A protein surface that mixes hydrophobic side chains, carboxylates and exposed backbone poses a difficult chemical problem: a partner must cover the nonpolar groups while compensating the polar ones for the water they lose. The site studied here, on a deaminase domain-containing protein from Aquimarina, presented such a mixture across strand, helix and loop residues.

Target sequence: MQRVSTRSDIYEQSKIFPKERLKEFKKSFGKRNLASIKGNVGNKKYSGKIRRSGDEFEGNPIFDTYKVDKQGNIDVDGAWSREWDTEYVMLSEIAQSKGAVKGGVYPKVKGEIIISSELPYCVSCQGVIQDFSDMFPNLDVILIDGLR

Starting sequence of the 67-residue minibinder: QRLYNFTLVFFSRRGGKRYLRDTREFSVFARDVEDVARKAKARAARLRAASPDGYTSVIIFISALNQ

Structure prediction before any mutation:
């Protein structure tokens, strides 16, 4: 499933945090994915701060990933690990903040989050998103991709 | 206003396993991303409430369409 993005969507998000976002926009826009989370998970609120790809998740893995190339092919030459994808790291950090472990289910965690990404969600990230939703069945997850 | 596509993916749970129940696609005009998210969430809530299977969760995918 392919989505179309415009620079205006990224620009509107940058107006919330203009100095940091202009710096990240100029530095990262052409190379690193930019993404954000807005909403709440239980009592924890997320403001929609822009985050770029390349940060590592710190802790024991909570979700599984795959090596995926640009075209979505799994485990082929040129594929790379998606454990540094912005979505993987953000979803893993949310799960960690709720004390979650791989395979756990936490129906008492409620809320709604909107996850926005410049690049389309690859097959690995779509799997992480589905596992995240299973882990938090009473958390509404809204995903917007293709914003680049 | 812009044209957006959104896809609603509905699941149920039984015995701790997730089951895909339905996938629905819509195109709507909306002012911005927050407006389309609100519209998609409202549509998802109505479909969940009307479901004979009692959908337990939904994932909402949204994309802006080319102008």
């Amino acid at each position: 499933m392919q989505r179309v993005s415009t620079r205006s969507d990224i620009y509107e998000q940058s107006k919330i945090f203009p100095k940091e976002r202009l710096k990240e926009f100029k530095k990262s826009f052409g190379k690193r994915n930019l993404a954000s989370i807005k909403g709440n998970v239980g009592n924890k609120k997320y403001s929609g701060k822009i985050r770029r790809s390349g940060d590592e998740f710190e802790g024991n893995p909570i979700f599984d990933t795959y090596k995926v190339d640009k075209q979505g092919n799994i485990d082929v030459d040129g594929a790379w690990s998606r454990e540094w994808d912005t979505e993987y790291v953000m979803l893993s950090e949310i799960a960690q903040s709720k004390g979650a472990v791989k395979g756990g289910v936490y129906p008492k965690v409620k809320g709604e989050i909107i996850i926005s990404s410049e690049l389309p969600y690859c097959v690995s990230c779509q799997g992480v998103i589905q596992d995240f939703s299973d882990m938090f069945p009473n958390l509404d997850v809204i995903l917007i991709d293709g914003l680049r | 206003q812009r044209l957006y596509n959104f896809t609603l993916v509905f699941f149920s749970r039984r015995g701790g396993k997730r089951y895909l129940r339905d996938t629905r696609e819509f195109s709507v005009f909306a002012r911005d991303v927050e407006d389309v998210a609100r519209k998609a969430k409202a549509r998802a809530a109505r479909l969940r409430a009307a479901s004979p299977d009692g959908y337990t969760s939904v994932i909402i995918f949204i994309s802006a369409l080319n102008q």

All structures and effects were computed, and none was measured experimentally. Each mutant was made from, and compared with, the best design so far, called the template. The first template was the starting design, which could not be placed reliably on the target.

## Mutant 1

E25D+A37D+F61Y altered the binder's second strand, helix and third strand, respectively, at positions with no assignable contacts. The combination was predicted to destabilize the complex and was discarded. No dependable binding mode emerged. Aspartate is a poor helix former, so A37D may have strained the fold, but its effect was not isolated.

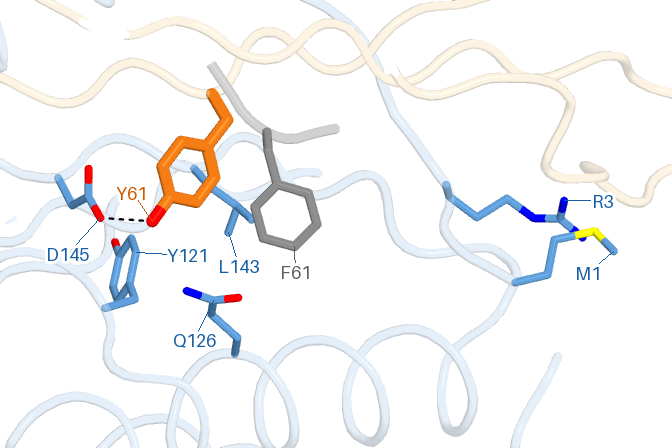
F61Y near target Tyr121, Leu143 and Asp145, with the old side chain in gray, the new one in orange and target residues in blue. In every panel, a dashed line is a polar contact in that particular model; the text counts only contacts that most of the models share.

## Mutant 2

Y4G+I60W+L65V removed an aromatic ring from the first strand, added one to the third and shortened a loop side chain, all without known partners on the target. Predicted stability fell, and the starting design was retained. The binder's placement remained uncertain, so contacts offered no explanation.

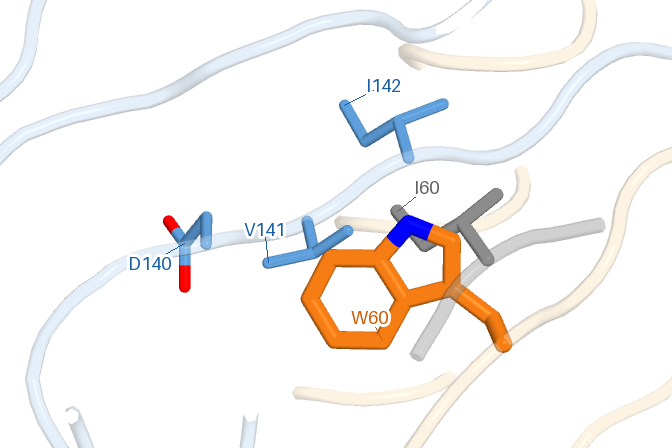
I60W beside target Asp140, Val141 and Ile142.

## Mutant 3

T7Q+K41N+S63F changed the first strand, helix and third strand, where the original contacts were likewise undefined. These substitutions were predicted to destabilize the complex and were not kept. Without a credible arrangement of the chains, the loss could not be traced to the missing charge, the added bulk or any other change.

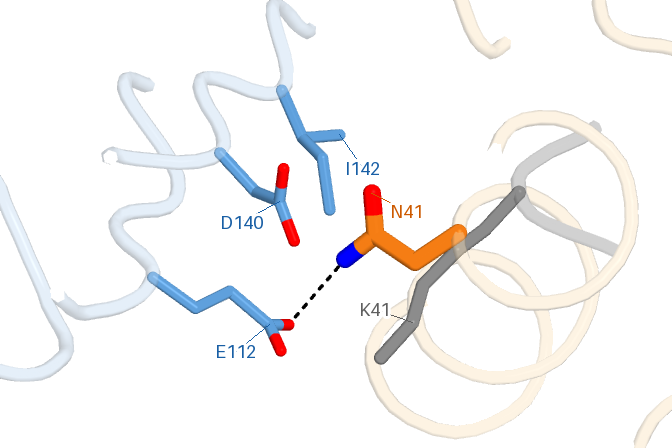
K41N with target Glu112, Asp140 and Ile142.

## Mutant 4

K39L replaced a lysine in the binder's helix, of unknown contacts, with leucine. The substitution was predicted to stabilize the complex, and this mutant became the template. The binder now adopted a defined position, yet its Leu39 made no consistent contact with the target. The benefit was therefore probably indirect, perhaps through firmer packing of the binder's own helix.

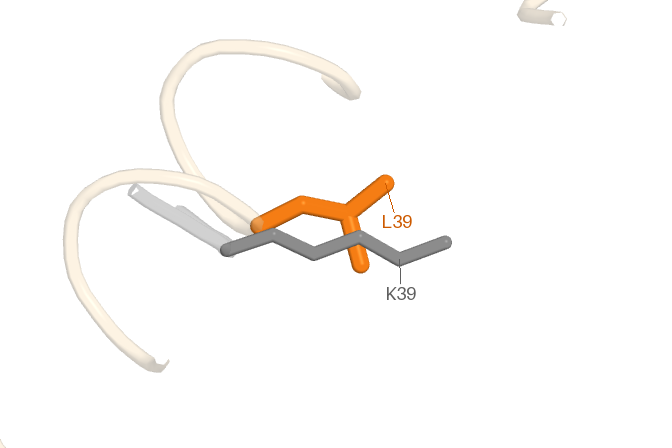
K39L in the binder, with no target residue near enough to be drawn.

## Mutant 5

V33F+I62K+A64L changed the binder's Val33 and Ile62, which both rested against target Ile144, and its Ala64, which grazed target Asp145, Gly146 and Leu147. The main chain of Ile62 also hydrogen-bonded to that of target Leu143 and Asp145. A large destabilization was predicted, leaving the K39L template in place. The defined binding mode disappeared, possibly because extra bulk and a charge suited the nonpolar patch around Ile144 poorly.

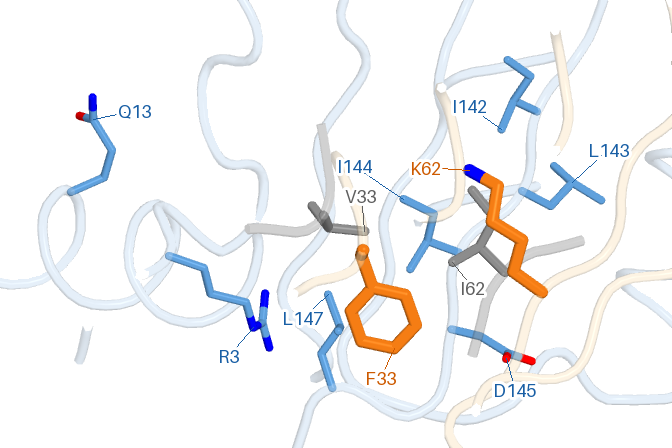
I62K and V33F near target Ile142, Leu143, Ile144 and Asp145.

## Mutant 6

R18W+I59F+I62V combined new aromatic rings with a shortening of binder Ile62, the neighbour of target Ile144. In the second strand, Arg18 had formed a salt bridge with target Asp134 and hydrogen bonds to Ser133 and the Gln130 backbone; in the third, Ile59 had brushed target Ser133, Val141 and Leu143. The mutant was predicted to destabilize the complex severely and was set aside. It had no reliable placement. Loss of the arginine's polar network was a plausible cause, although the other substitutions could have contributed.

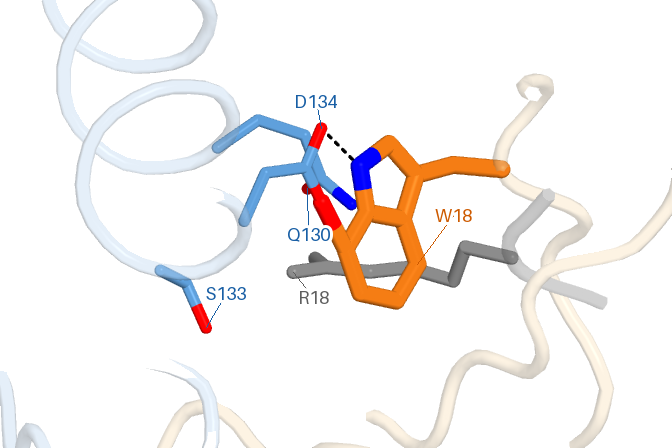
R18W beside target Gln130, Ser133 and Asp134.

## Mutant 7

R18N+V33M+S63A replaced the arginine paired with target Asp134, the valine against target Ile144 and a serine hydrogen-bonded to target Asp145. The modelled complex was far less stable, so the template stood. New contacts could not be assigned. Asparagine lacks the reach and charge of arginine, and alanine has no hydroxyl, suggesting that polar anchors were lost at both ends of the site.

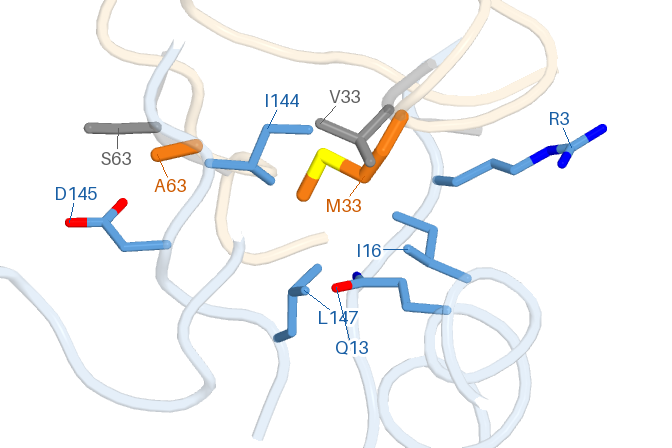
V33M and S63A near target Ile144, Asp145 and Leu147.

## Mutant 8

F61Y+I62E+A64E lay wholly in the third strand, where Phe61 had covered target Leu143, Ile62 had met target Ile144, and Ala64 had skimmed the target loop around Gly146. Strong destabilization was predicted, and the mutant was dropped. The chains no longer settled into a clear arrangement. The added carboxylates may have been costly beside hydrophobic side chains and the target's acidic Asp145.

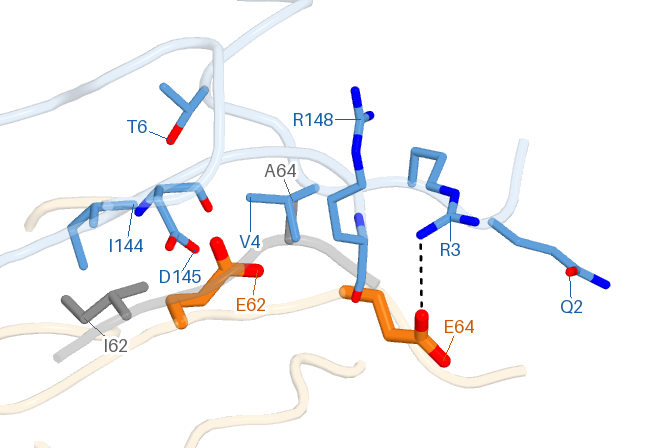
I62E and A64E with target Arg3, Ile144, Asp145 and Arg148.

## Mutant 9

K41G removed a helix side chain that had lain against target Ile142 and Glu112, forming a salt bridge with the latter. On its own, it was predicted to destabilize the complex and was not adopted. The binder's position became uncertain. Lysine probably suited this spot by offering hydrocarbon to the isoleucine and a charge to the glutamate; glycine offers neither and may also have loosened the helix.

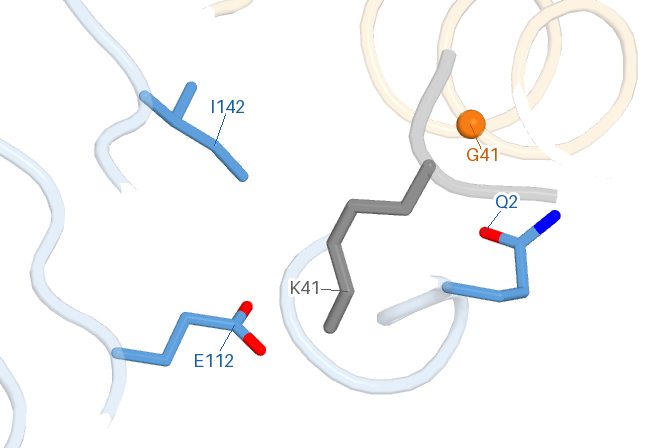
K41G opposite target Glu112 and Ile142.

## Mutant 10

R18M exchanged the arginine that engaged target Gln130, Ser133 and Asp134 for a long, uncharged side chain. The computed complex lost stability, and the template was unchanged. No trustworthy binding mode remained. Together with the tryptophan and asparagine mutants, this suggested that size was insufficient at binder position 18, and that the target helix favored positive charge and hydrogen-bond donors.

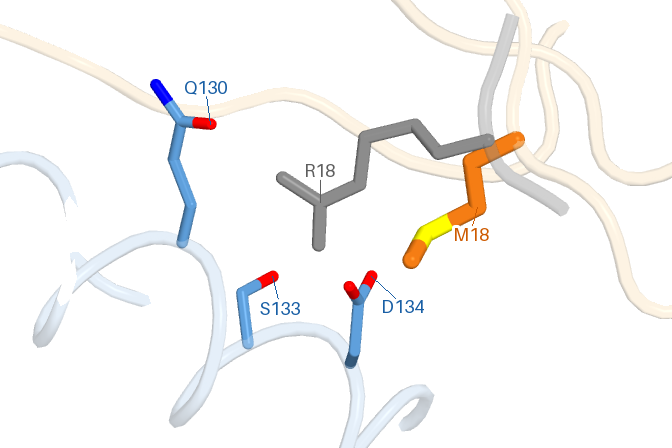
R18M laid onto the template's pose, with target Gln130, Ser133 and Asp134.

## Mutant 11

R2N+V58I+S63K altered binder Arg2, in slight contact with target Gly146 and Leu147; binder Val58, just touching target Val141; and the serine bonded to target Asp145. The set was predicted to destabilize the complex and was rejected. Its contacts were unresolved. Although lysine can pair with aspartate, it may have been too long to reproduce the close hydrogen bond of a hydroxyl.

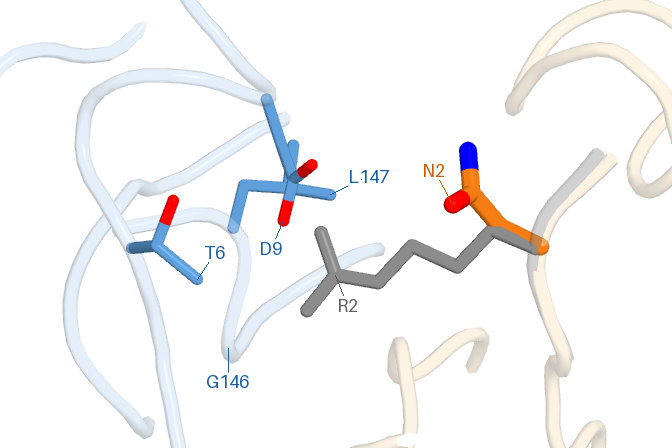
R2N superimposed on the template's pose, near target Thr6, Asp9, Gly146 and Leu147.

## Mutant 12

I62M put an unbranched hydrophobic residue where isoleucine had contacted target Ile144 and paired with the adjoining backbone. The prediction was a less stable complex, so isoleucine stayed. The mutant could not be positioned with confidence. Hydrophobicity alone appeared insufficient: the β-branched isoleucine probably supported the strand and fitted its neighbour better than flexible methionine.

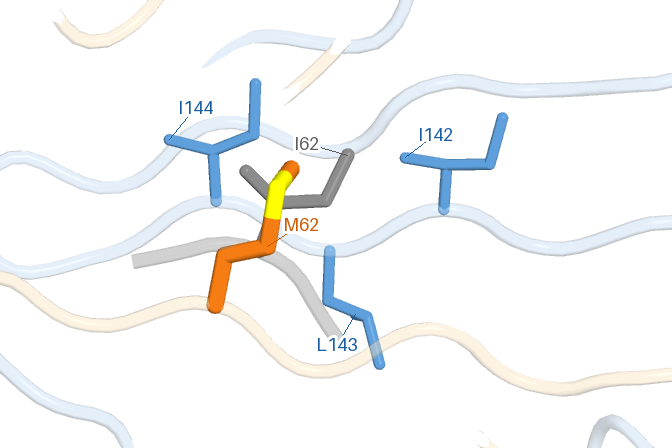
I62M beside target Ile142, Leu143 and Ile144.

## Mutant 13

V33M+K41Y+I59L changed the helix residues facing target Ile144, Ile142 and Glu112, along with a strand isoleucine lightly touching target Ser133, Val141 and Leu143. Together they were predicted to destabilize the complex greatly, and none was carried forward. No clear interface survived. Tyrosine, like glycine, could not preserve the salt bridge to Glu112, though the other substitutions may have shared in the loss.

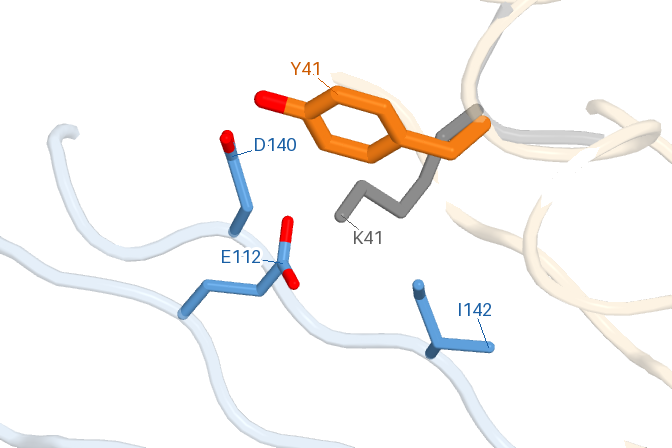
K41Y laid onto the template's pose, with target Glu112, Asp140 and Ile142.

## Mutant 14

I62K, previously part of mutant 5, was now made alone at the position against target Ile144. It was predicted to destabilize the complex, and the template was kept. The binding mode was again undefined, consistent with a penalty for placing a flexible, charged residue at a nonpolar strand contact. The greater loss in mutant 5 implied that V33F, A64L or both had done further harm.

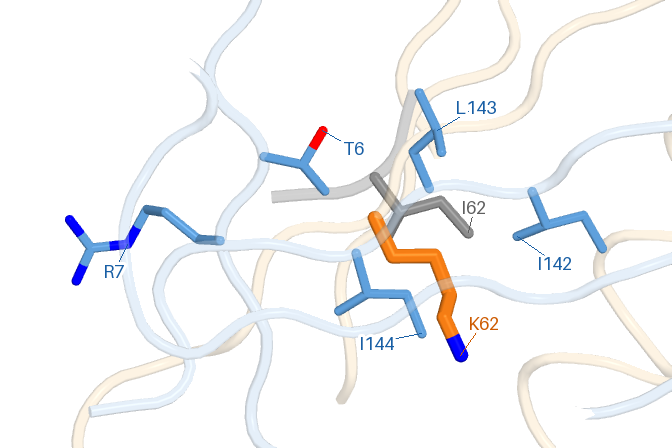
I62K near target Ile142, Leu143 and Ile144.

## Mutant 15

R13F+F61H+S63T replaced a first-strand arginine that had formed a salt bridge with target Asp134, bonded to the Ser133 backbone and touched Pro137. It also changed the phenylalanine on target Leu143 and the serine bonded to target Asp145. A large stabilization was predicted, and this mutant, still carrying K39L, became the template.

The binder shifted, and its Phe13 lay against target Val105, Pro107 and Pro137. Its His61 kept the Leu143 contact while touching and hydrogen-bonding to Asp145, and its Thr63 bonded to both the side chain and backbone of that aspartate. Binder Arg18 traded its hydrogen bond to the target's Gln130 backbone for one to the Ser133 backbone, and gained packing against Ser133 and Pro137. The gain plausibly came from covering a nonpolar loop patch and satisfying Asp145 more fully, but no substitution could be credited individually.

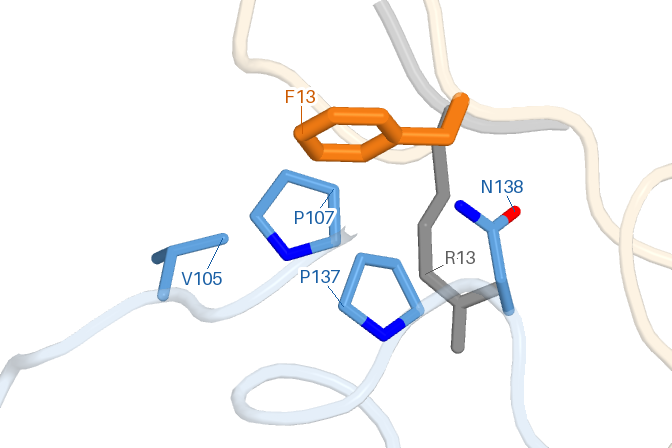
R13F with the previous binder laid onto the new pose, near target Val105, Pro107, Pro137 and Asn138.

## Mutant 16

F13W+R48Y+I62D enlarged the ring on the target's valine and proline patch, removed a helix arginine paired with target Asp140, and replaced the isoleucine against target Ile144. Predicted stability dropped sharply, and mutant 15 remained the template. No dependable contacts could be identified. Aspartate is a poor strand former and a poor partner for isoleucine, but the lost salt bridge or larger ring may also have mattered.

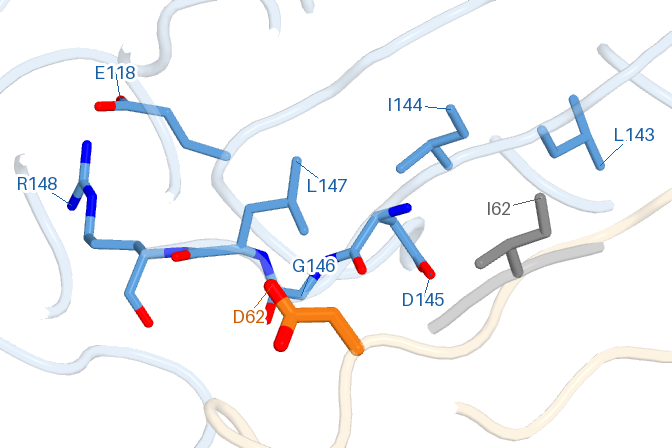
I62D superimposed on the template's pose, near target Leu143, Ile144, Asp145 and Gly146.

## Mutant 17

D53L+T56S+A64P changed a loop aspartate with no persistent target contact and residues at either end of the third strand. Binder Thr56 had only grazed target Pro137, Asn138 and Asp140, as binder Ala64 had target Asp145 and Gly146. The combination was predicted to stabilize the complex and was adopted. The new Ser56 hydrogen-bonded to the backbone of target Pro137, Pro64 settled against target Gly146, and Leu53 still lacked a regular partner. Better anchoring of the strand's ends was a likely reason, although the substitutions were not separated.

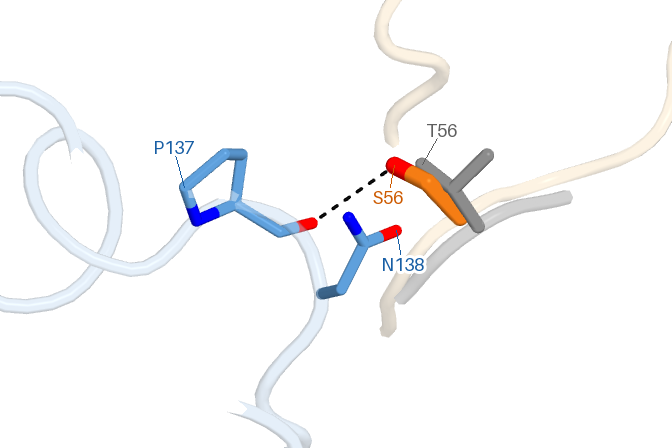
T56S beside target Pro137 and Asn138.

## The resulting design and the target's preferences

Mutant 17 was the best design overall. It carried R13F+K39L+D53L+T56S+F61H+S63T+A64P and was predicted to form a far more stable complex than the starting design, with a confidently modelled interface.

Final sequence: QRLYNFTLVFFSFRGGKRYLRDTREFSVFARDVEDVARLAKARAARLRAASPLGYSSVIIHITPLNQ

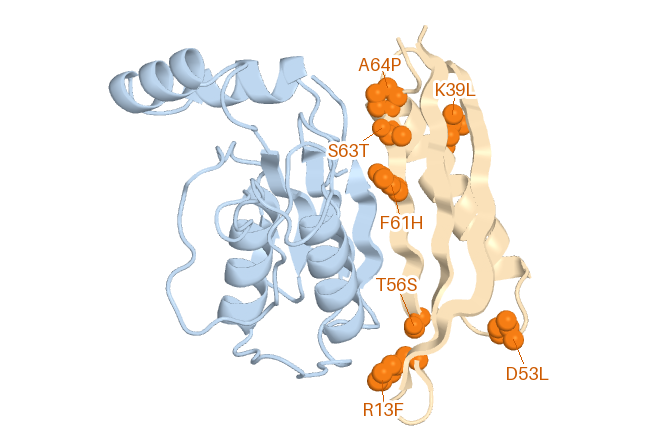
The whole final complex, with the target in pale blue, the binder in pale orange and side chains differing from the start as orange spheres.

The predictions favored a binder that extended the target's sheet, pairing the backbone of its Val58, Ile60 and Ile62 with target Val141, Leu143 and Asp145. Branched aliphatic side chains accompanied this pairing: binder Ile59 on target Leu143, Ile60 on target Ile142, and Val33 and Ile62 on target Ile144. Around them, binder Arg18, Lys41 and Arg48 supplied positive charges to target Asp134, Glu112 and Asp140, respectively.

The favored combinations also placed phenylalanine at binder position 13 against the proline patch, compact hydrogen-bonding residues at 61 and 63 beside target Asp145, and serine at 56 and proline at 64 at the strand's ends. Leucine at 39 apparently helped indirectly. The predictions argued most directly against removing the basic side chain at 18 or 41 and against replacing Ile62, even with methionine. Larger residues at 33 and acidic ones at 62 also appeared best avoided, although that evidence came only from combined substitutions.